# Mutations in a minibinder against archaeal deoxycytidine triphosphate deaminase

The binder covers two neighbouring surfaces of an archaeal deoxycytidine triphosphate deaminase: an exposed β-strand flanked by hydrophobic side chains, and an arginine-rich patch built largely from loops and a short helix.

Target sequence: MKAIKKKEIAVTPFVPACVGPCSVDMHLGNDFKVFVNEKGTKEVKDAPDAIGLGAFRRVVLKDSDFLSLKPGELVLGVTKERIRISKRYCATIDGRSRFARAGLLVHVSSSLIQPNCDNVQVLEIANLSPFTLKLKPGLRVCQVVFHTLTSPAEYKGGFRLQKRP

Starting binder, 77 residues: GPPPKYELVIERVIDPDDGRPMEVAELRSLKTGKLVAHAKIRLSPGDIDDDEILSFEIVDPSKTDANLFFEFLFGLN

This is the structural model for those sequences.
Amino acid sequence: MKAIKKKEIAVTPFVPACVGPCSVDMHLGNDFKVFVNEKGTKEVKDAPDAIGLGAFRRVVLKDSDFLSLKPGELVLGVTKERIRISKRYCATIDGRSRFARAGLLVHVSSSLIQPNCDNVQVLEIANLSPFTLKLKPGLRVCQVVFHTLTSPAEYKGGFRLQKRP
Amino acid sequence: GPPPKYELVIERVIDPDDGRPMEVAELRSLKTGKLVAHAKIRLSPGDIDDDEILSFEIVDPSKTDANLFFEFLFGLN
Repeated sequence: MKAIKKKEIAVTPFVPACVGPCSVDMHLGNDFKVFVNEKGTKEVKDAPDAIGLGAFRRVVLKDSDFLSLKPGELVLGVTKERIRISKRYCATIDGRSRFARAGLLVHVSSSLIQPNCDNVQVLEIANLSPFTLKLKPGLRVCQVVFHTLTSPAEYKGGFRLQKRP
Repeated sequence: GPPPKYELVIERVIDPDDGRPMEVAELRSLKTGKLVAHAKIRLSPGDIDDDEILSFEIVDPSKTDANLFFEFLFGLN
């Protein structure tokens, strides 16, 4: 990727074997938030604290551990890779269709990676399959696709430097 | 819902023969602990959906419901 050599794009860690012509493979990280109060009825309101009623437990896994998801479970995670892009680029995230077709959904609700950001990507990971799934950190879960902007731009929102889910 | 009867384990491993990464998937019965099916996948760098199935085997064909899901995910057809 010419943009990486010009230091307009940085992927950390950078592994050349994970790089395609316009994309980079992204892998399941080690830091998760797990819901602890998943039952009952919750009212959804147009206010931040009205939806944030779920207690989360932070779980940090070693690379040798498995993330275990029973049918119907949802967790938040992050990619292993940190992405930094210049004002000349934005990017999008593509999930993995093989997993999604079997009910393992790895979603990025904010899949547009804004110009001039430097962050990890937050993953919404849901198991809609009838199986208990065990997933190891380091699995390839998505890819980032980079796009050149016609004019430089800058994002100043609150998630620009996010390191955690 | 009913309790899960099967466990699907997916991990990325390094092939010791060529040093390249691959994925291994194993489906096991939670009742017996026995292997029901397994697959190995080579991934194309930077192309999230261009996979190569290196191996695929149904070990216990009597587990038809579980094998249907496993074949949908990892089958060669």

All structures and outcomes here are computed predictions, plausible but untested by measurement.

In the starting design, binder Y6, L8 and I10 pair their backbone with target T132, K134 and K136. The binder loop from S44 to D49 reaches target S23, D25, S97, R140 and Q143, while the binder helix lies against target R98, A102, P130 and F131. Every mutation is made in the binder, and each mutant is built on and compared with the incumbent, the best design so far.

## P45D+G46D

What P45D+G46D does to predicted binding, relative to the incumbent, is reduce it sharply. Binder P45 originally rests against target A17 and C18, and the G46 backbone hydrogen-bonds to target S23 and D25. The mutant cannot be placed reliably. Two new carboxylates near target D25 may be repelled, and replacing proline and glycine may reshape the loop, but the two mutations cannot be judged separately.

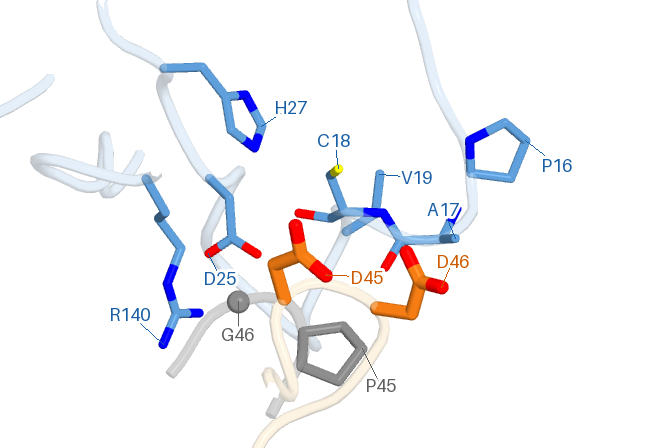
P45D+G46D laid onto the incumbent's pose near target A17, C18 and D25, with old side chains gray, new ones orange and target residues blue. The close-ups each come from a single predicted structure, whose polar contacts are dashed; the text goes by what most predictions agree on, which may be fewer bonds.

## F72A

It seems from the model that F72A binds about as strongly as the incumbent, which is retained. F72, in the binder helix, only grazes target R101, and alanine makes no lasting contact. Some contacts elsewhere lapse, including the backbone bond between binder I10 and target K136, without evident cost. The ring appears to contribute little in this background.

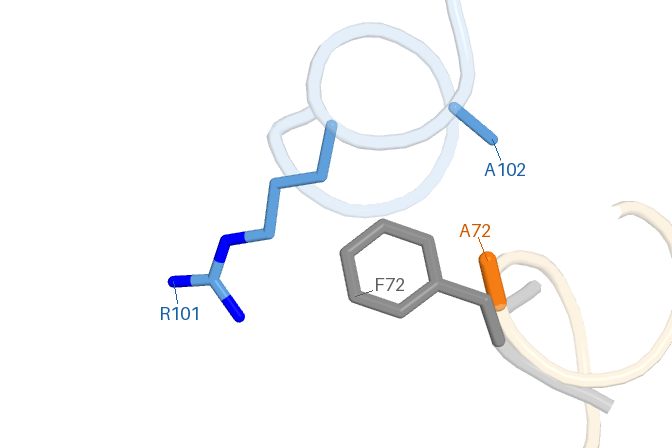
F72A beside target R101 and A102.

## I48Q

The I48Q mutant's predicted engagement with the target fades. Binder I48 nestles among target G95, R96, R140, C142 and Q143, with backbone hydrogen bonds to R140 and Q143. With glutamine, no dependable binding mode emerges. A polar amide is probably a poor substitute for a branched hydrocarbon against the nonpolar parts of these residues.

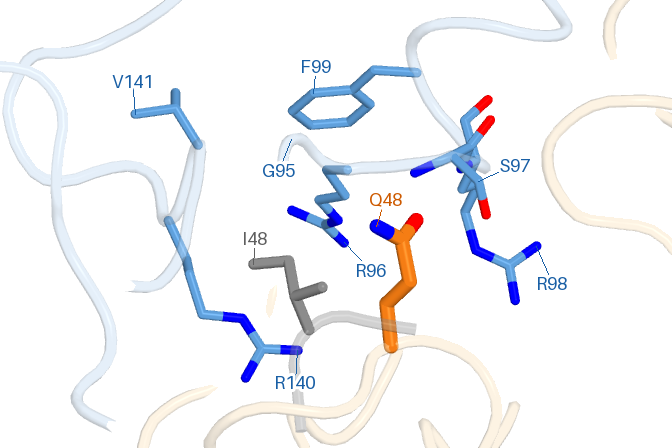
I48Q laid onto the incumbent's pose near target G95, R96 and R140.

## Y6Q+A66Y

Here Y6Q+A66Y is examined, and computed binding is greatly diminished. Binder Y6, on the first strand, lies against target F131 and pairs with the T132 backbone, while A66 in the binder helix just reaches the same ring. The mutant's placement is uncertain. Glutamine may forfeit aromatic packing, tyrosine may crowd target F131, or both.

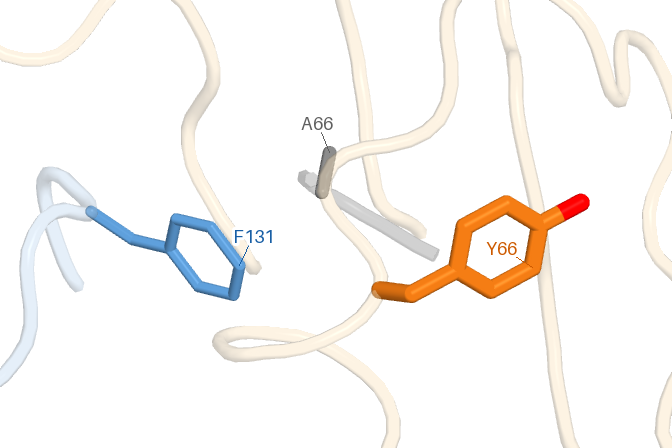
A66Y laid onto the incumbent's pose beside target F131.

## I10Y+E23Y

The modelled effect of I10Y+E23Y is a large reduction in binding. Binder I10 contacts the hydrophobic target residues F99, L135 and L139. E23, on the binder's second strand, also touches target L139 and forms a salt bridge with R96. The mutant has no well-defined pose. Excess bulk and the loss of the negative charge are both plausible causes.

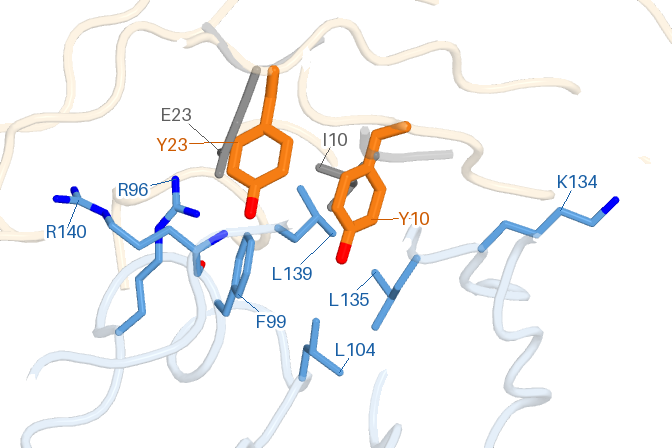
I10Y+E23Y overlaid on the incumbent's pose near target R96, F99, L135 and L139.

## D51Y

D51Y is predicted to bind far less strongly than the incumbent. D51, on the binder's fourth strand, forms salt bridges with target R96 and R98, whereas the mutant finds no convincing position. A neutral ring cannot offset the charge of these arginines, which suggests that this patch needs an acidic partner.

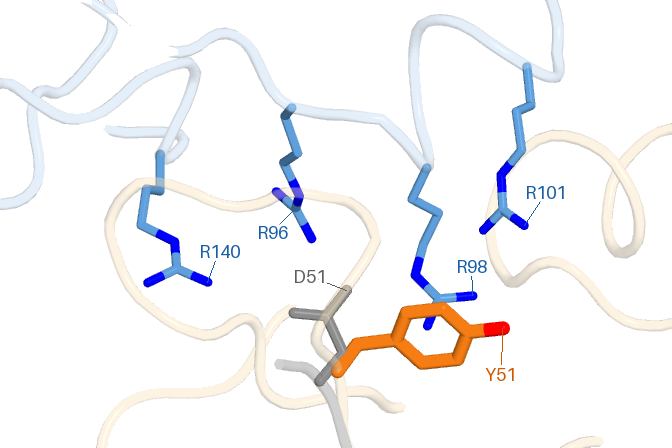
D51Y laid onto the incumbent's pose near target R96, R98, R101 and R140.

## P45D+I48D

With P45D+I48D, expected engagement falls steeply. The binder loop loses both the proline that meets target A17 and C18 and the isoleucine lodged by target R96 and R140, and the model cannot settle on a complex. Nearby arginines do not appear to make acids welcome everywhere. The result agrees with I48Q, although the share due to P45D remains unknown.

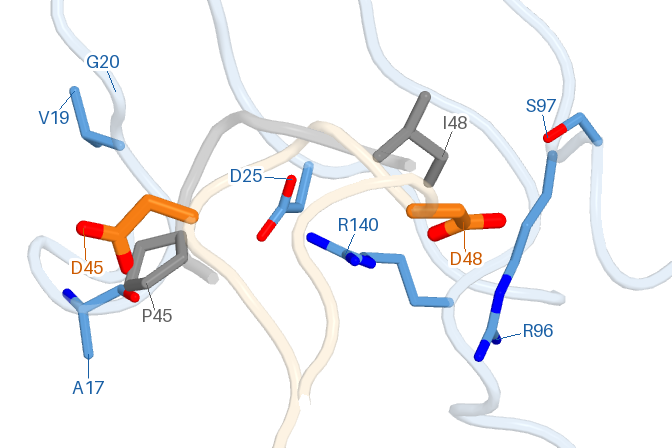
P45D+I48D overlaid on the incumbent's pose near target A17, D25, R96 and R140.

## V9A

Here V9A is examined. Predicted binding is enhanced, and the mutant becomes the incumbent. V9, on the binder's first strand, leans on target F66 and K134, which alanine only brushes. The contacts of binder I10 with target L135 and of binder E11 with target F66 also disappear. These losses do not explain the gain, but they suggest that valine's bulk is unnecessary here.

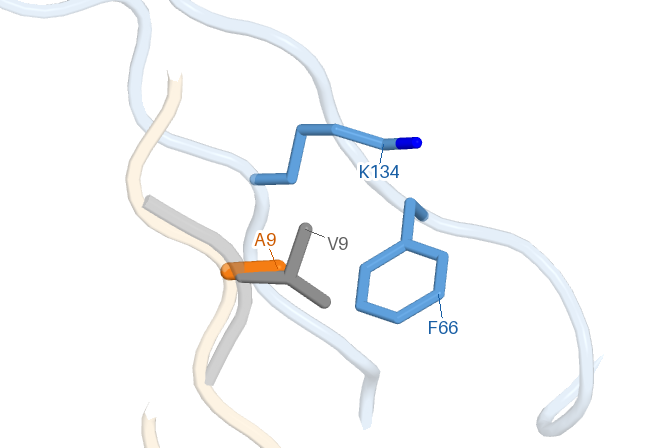
V9A beside target F66 and K134.

## I10E

What I10E does to modelled binding is reduce it severely. In the incumbent, binder I10 pairs with the backbone of target K134 and touches L139. The glutamate mutant cannot be positioned with confidence, plausibly because a carboxylate is costly to strip of water against this hydrophobic surface.

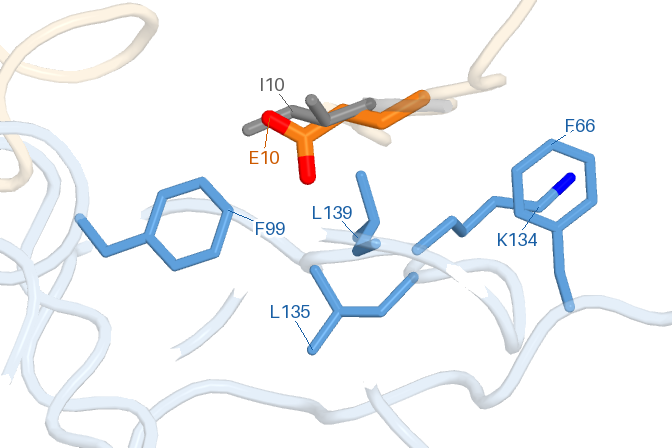
I10E laid onto the incumbent's pose near target F99, K134, L135 and L139.

## D47E

D47E seems, by prediction, to bind about as strongly as the incumbent, and is not carried forward. Binder D47 hydrogen-bonds through its backbone to target Q143, whereas glutamate only skims target P21, D25, R140 and Q143. The charge is preserved, and this loop position apparently has room for the longer side chain.

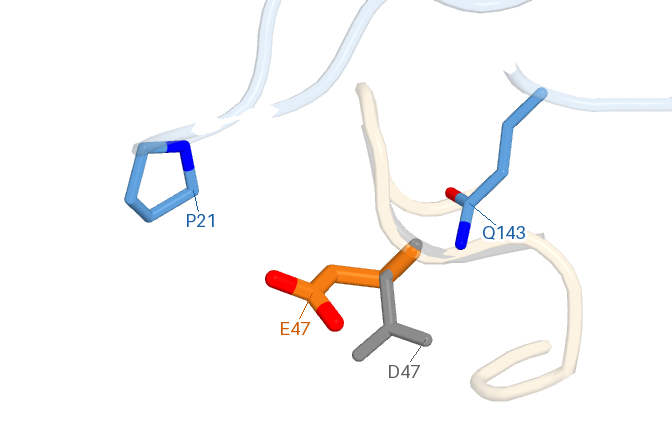
D47E beside target P21 and Q143.

## L43K

The L43K mutant's computed engagement weakens drastically. L43, on the binder's third strand, sits against target R140, and with lysine there is no trustworthy pose. Leucine can lie along the hydrocarbon stem of an arginine, while lysine probably brings a repulsive charge to an already basic patch.

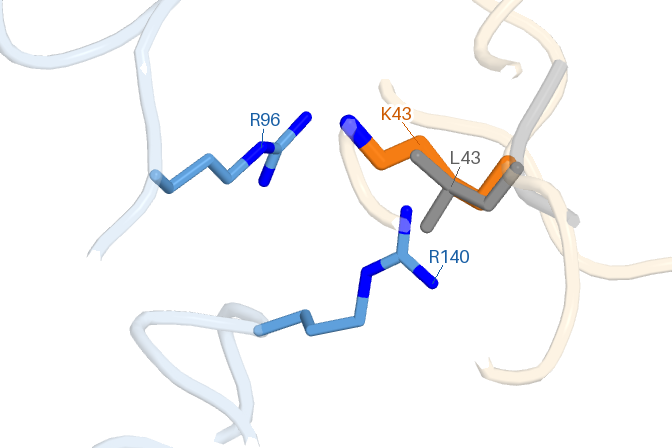
L43K overlaid on the incumbent's pose near target R96 and R140.

## F69H+L73I

With F69H+L73I, predicted binding is enhanced, and both mutations join V9A in the incumbent. In the binder helix, H69 keeps phenylalanine's contacts with target P130 and F131 but gives up A102. Binder I73 keeps the backbone bond to target R98 and the contact with A102, but no longer rests on R101. No new contact accounts for the improvement, and neither mutation can be credited alone.

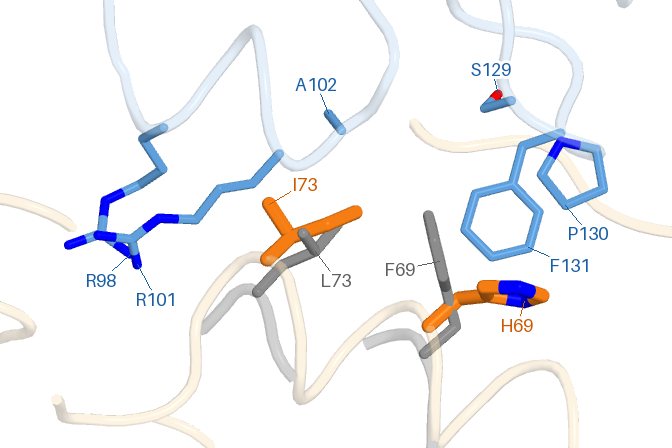
F69H+L73I among target R98, R101, A102, P130 and F131.

## P4Y+G46Q

The computed effect of P4Y+G46Q is a large loss of binding. Near the binder's N-terminus, Y4 retains the contact with target P71 and adds K70. Binder Q46 loses glycine's backbone bonds to target S23 and D25 and only grazes G20, P21 and Q143.

The wider interface also shifts. Binder E23 parts from target R96 and L139, and binder I48 loses its packing against target R140. Meanwhile binder I10 gains target F99, and binder I41 and L43 gain target R98. A side chain at position 46 may displace the loop, though P4Y could contribute to the loss.

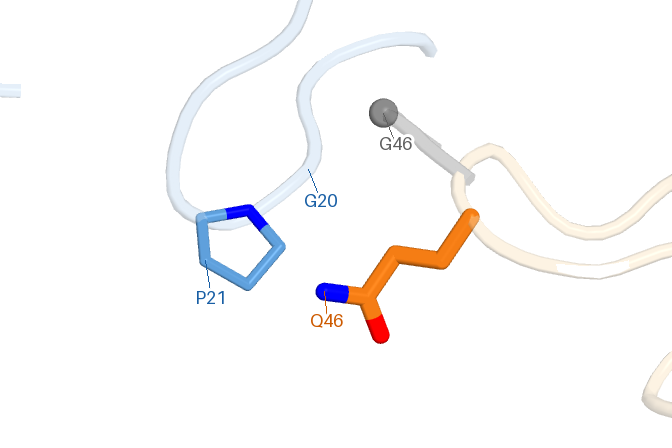
G46Q near target G20 and P21, with the old binder laid onto the new pose.

## I41N+G46A

It seems from the model that I41N+G46A binds much less strongly than the incumbent. I41, on the binder's third strand, has only a marginal contact with target R98, whereas binder G46 bonds to target S23 and D25. The mutant's placement is unresolved. All three mutants that replace G46 fare badly, suggesting that even a methyl group is unwelcome, although each carries a second mutation.

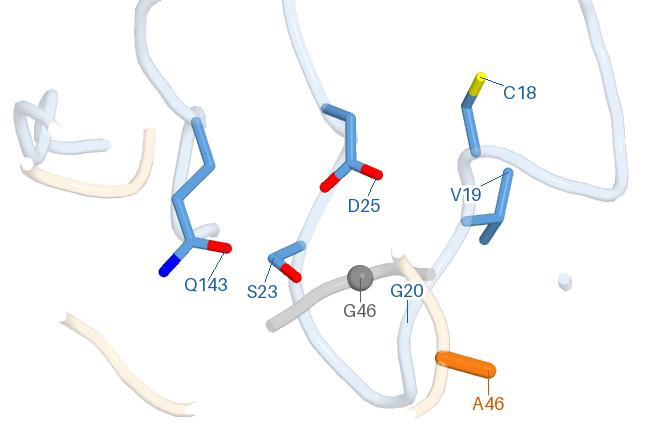
G46A laid onto the incumbent's pose near target G20, S23 and D25.

## L8Y

With L8Y, predicted engagement drops sharply. Binder L8 sits in the middle of the paired strand, with backbone bonds to target T132 and K134 and side-chain contacts with F131 and L133. The mutant yields no reliable complex. The larger, hydroxyl-bearing ring may fit this hydrophobic space poorly and pry the strands apart.

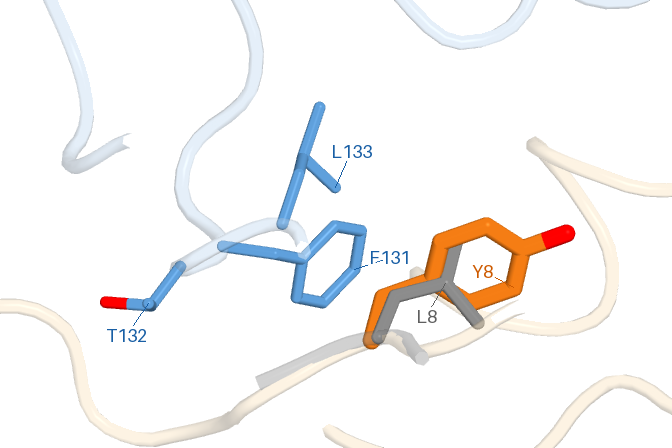
L8Y beside target F131, T132 and L133.

## A25Y

Here A25Y is examined. Modelled binding is greatly enhanced, and the mutation is kept. A25, on the binder's second strand, has no persistent target contact, while tyrosine lightly touches target R96, R98 and F99. Elsewhere, binder I10 regains target L135, binder F72 forms a backbone bond to target R101, and binder I73 settles against target R98. Since its own contacts are light, the tyrosine may act by filling a gap and steadying the neighbouring strand and helix.

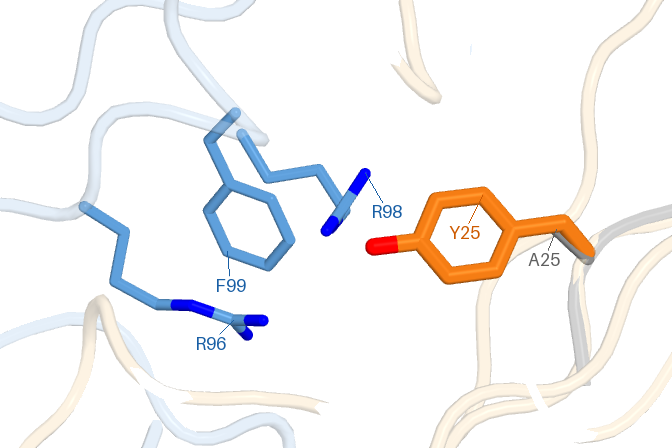
A25Y near target R96, R98 and F99.

## V9A+A25Y+F69H+L73I

The best design overall carries V9A+A25Y+F69H+L73I. It is predicted to bind far better than the start, and its interface is modelled with confidence.

Final binder: GPPPKYELAIERVIDPDDGRPMEVYELRSLKTGKLVAHAKIRLSPGDIDDDEILSFEIVDPSKTDANLHFEFIFGLN

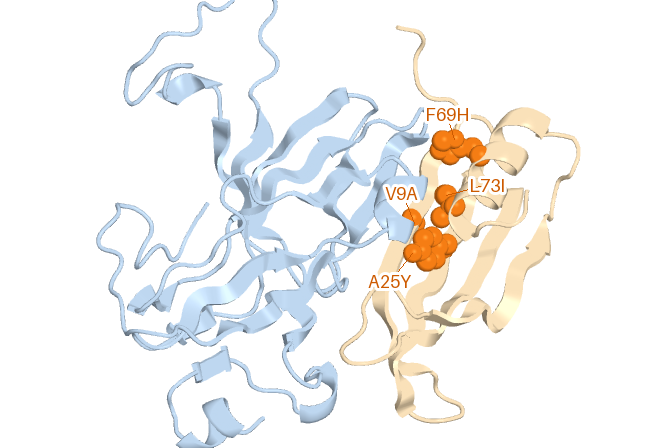
The final complex, with the target pale blue, the binder pale orange and side chains that differ from the start as orange spheres.

## What the target wants from a binder

Along target T132 to K136, the predictions favor a paired binder strand with aliphatic side chains at L8 and I10 and a small one at position 9. Target F131 is surrounded by binder Y6, L8, L27, A66 and H69, and the helix is favored with H69 and I73 together.

At the basic patch, they favor an acid at binder position 51 for target R96 and R98, with binder E23 also pairing with R96, and a tyrosine at binder position 25 reaching toward both arginines. Target R140 is best met by hydrophobic residues at binder positions 43 and 48, and target S23 and D25 probably by glycine at position 46.

Binder position 47 tolerates either acid. The predictions argue against tyrosine at 8 or 51, an acid at 10, a positive charge at 43, a polar residue at 48 and, less certainly, any side chain at 46.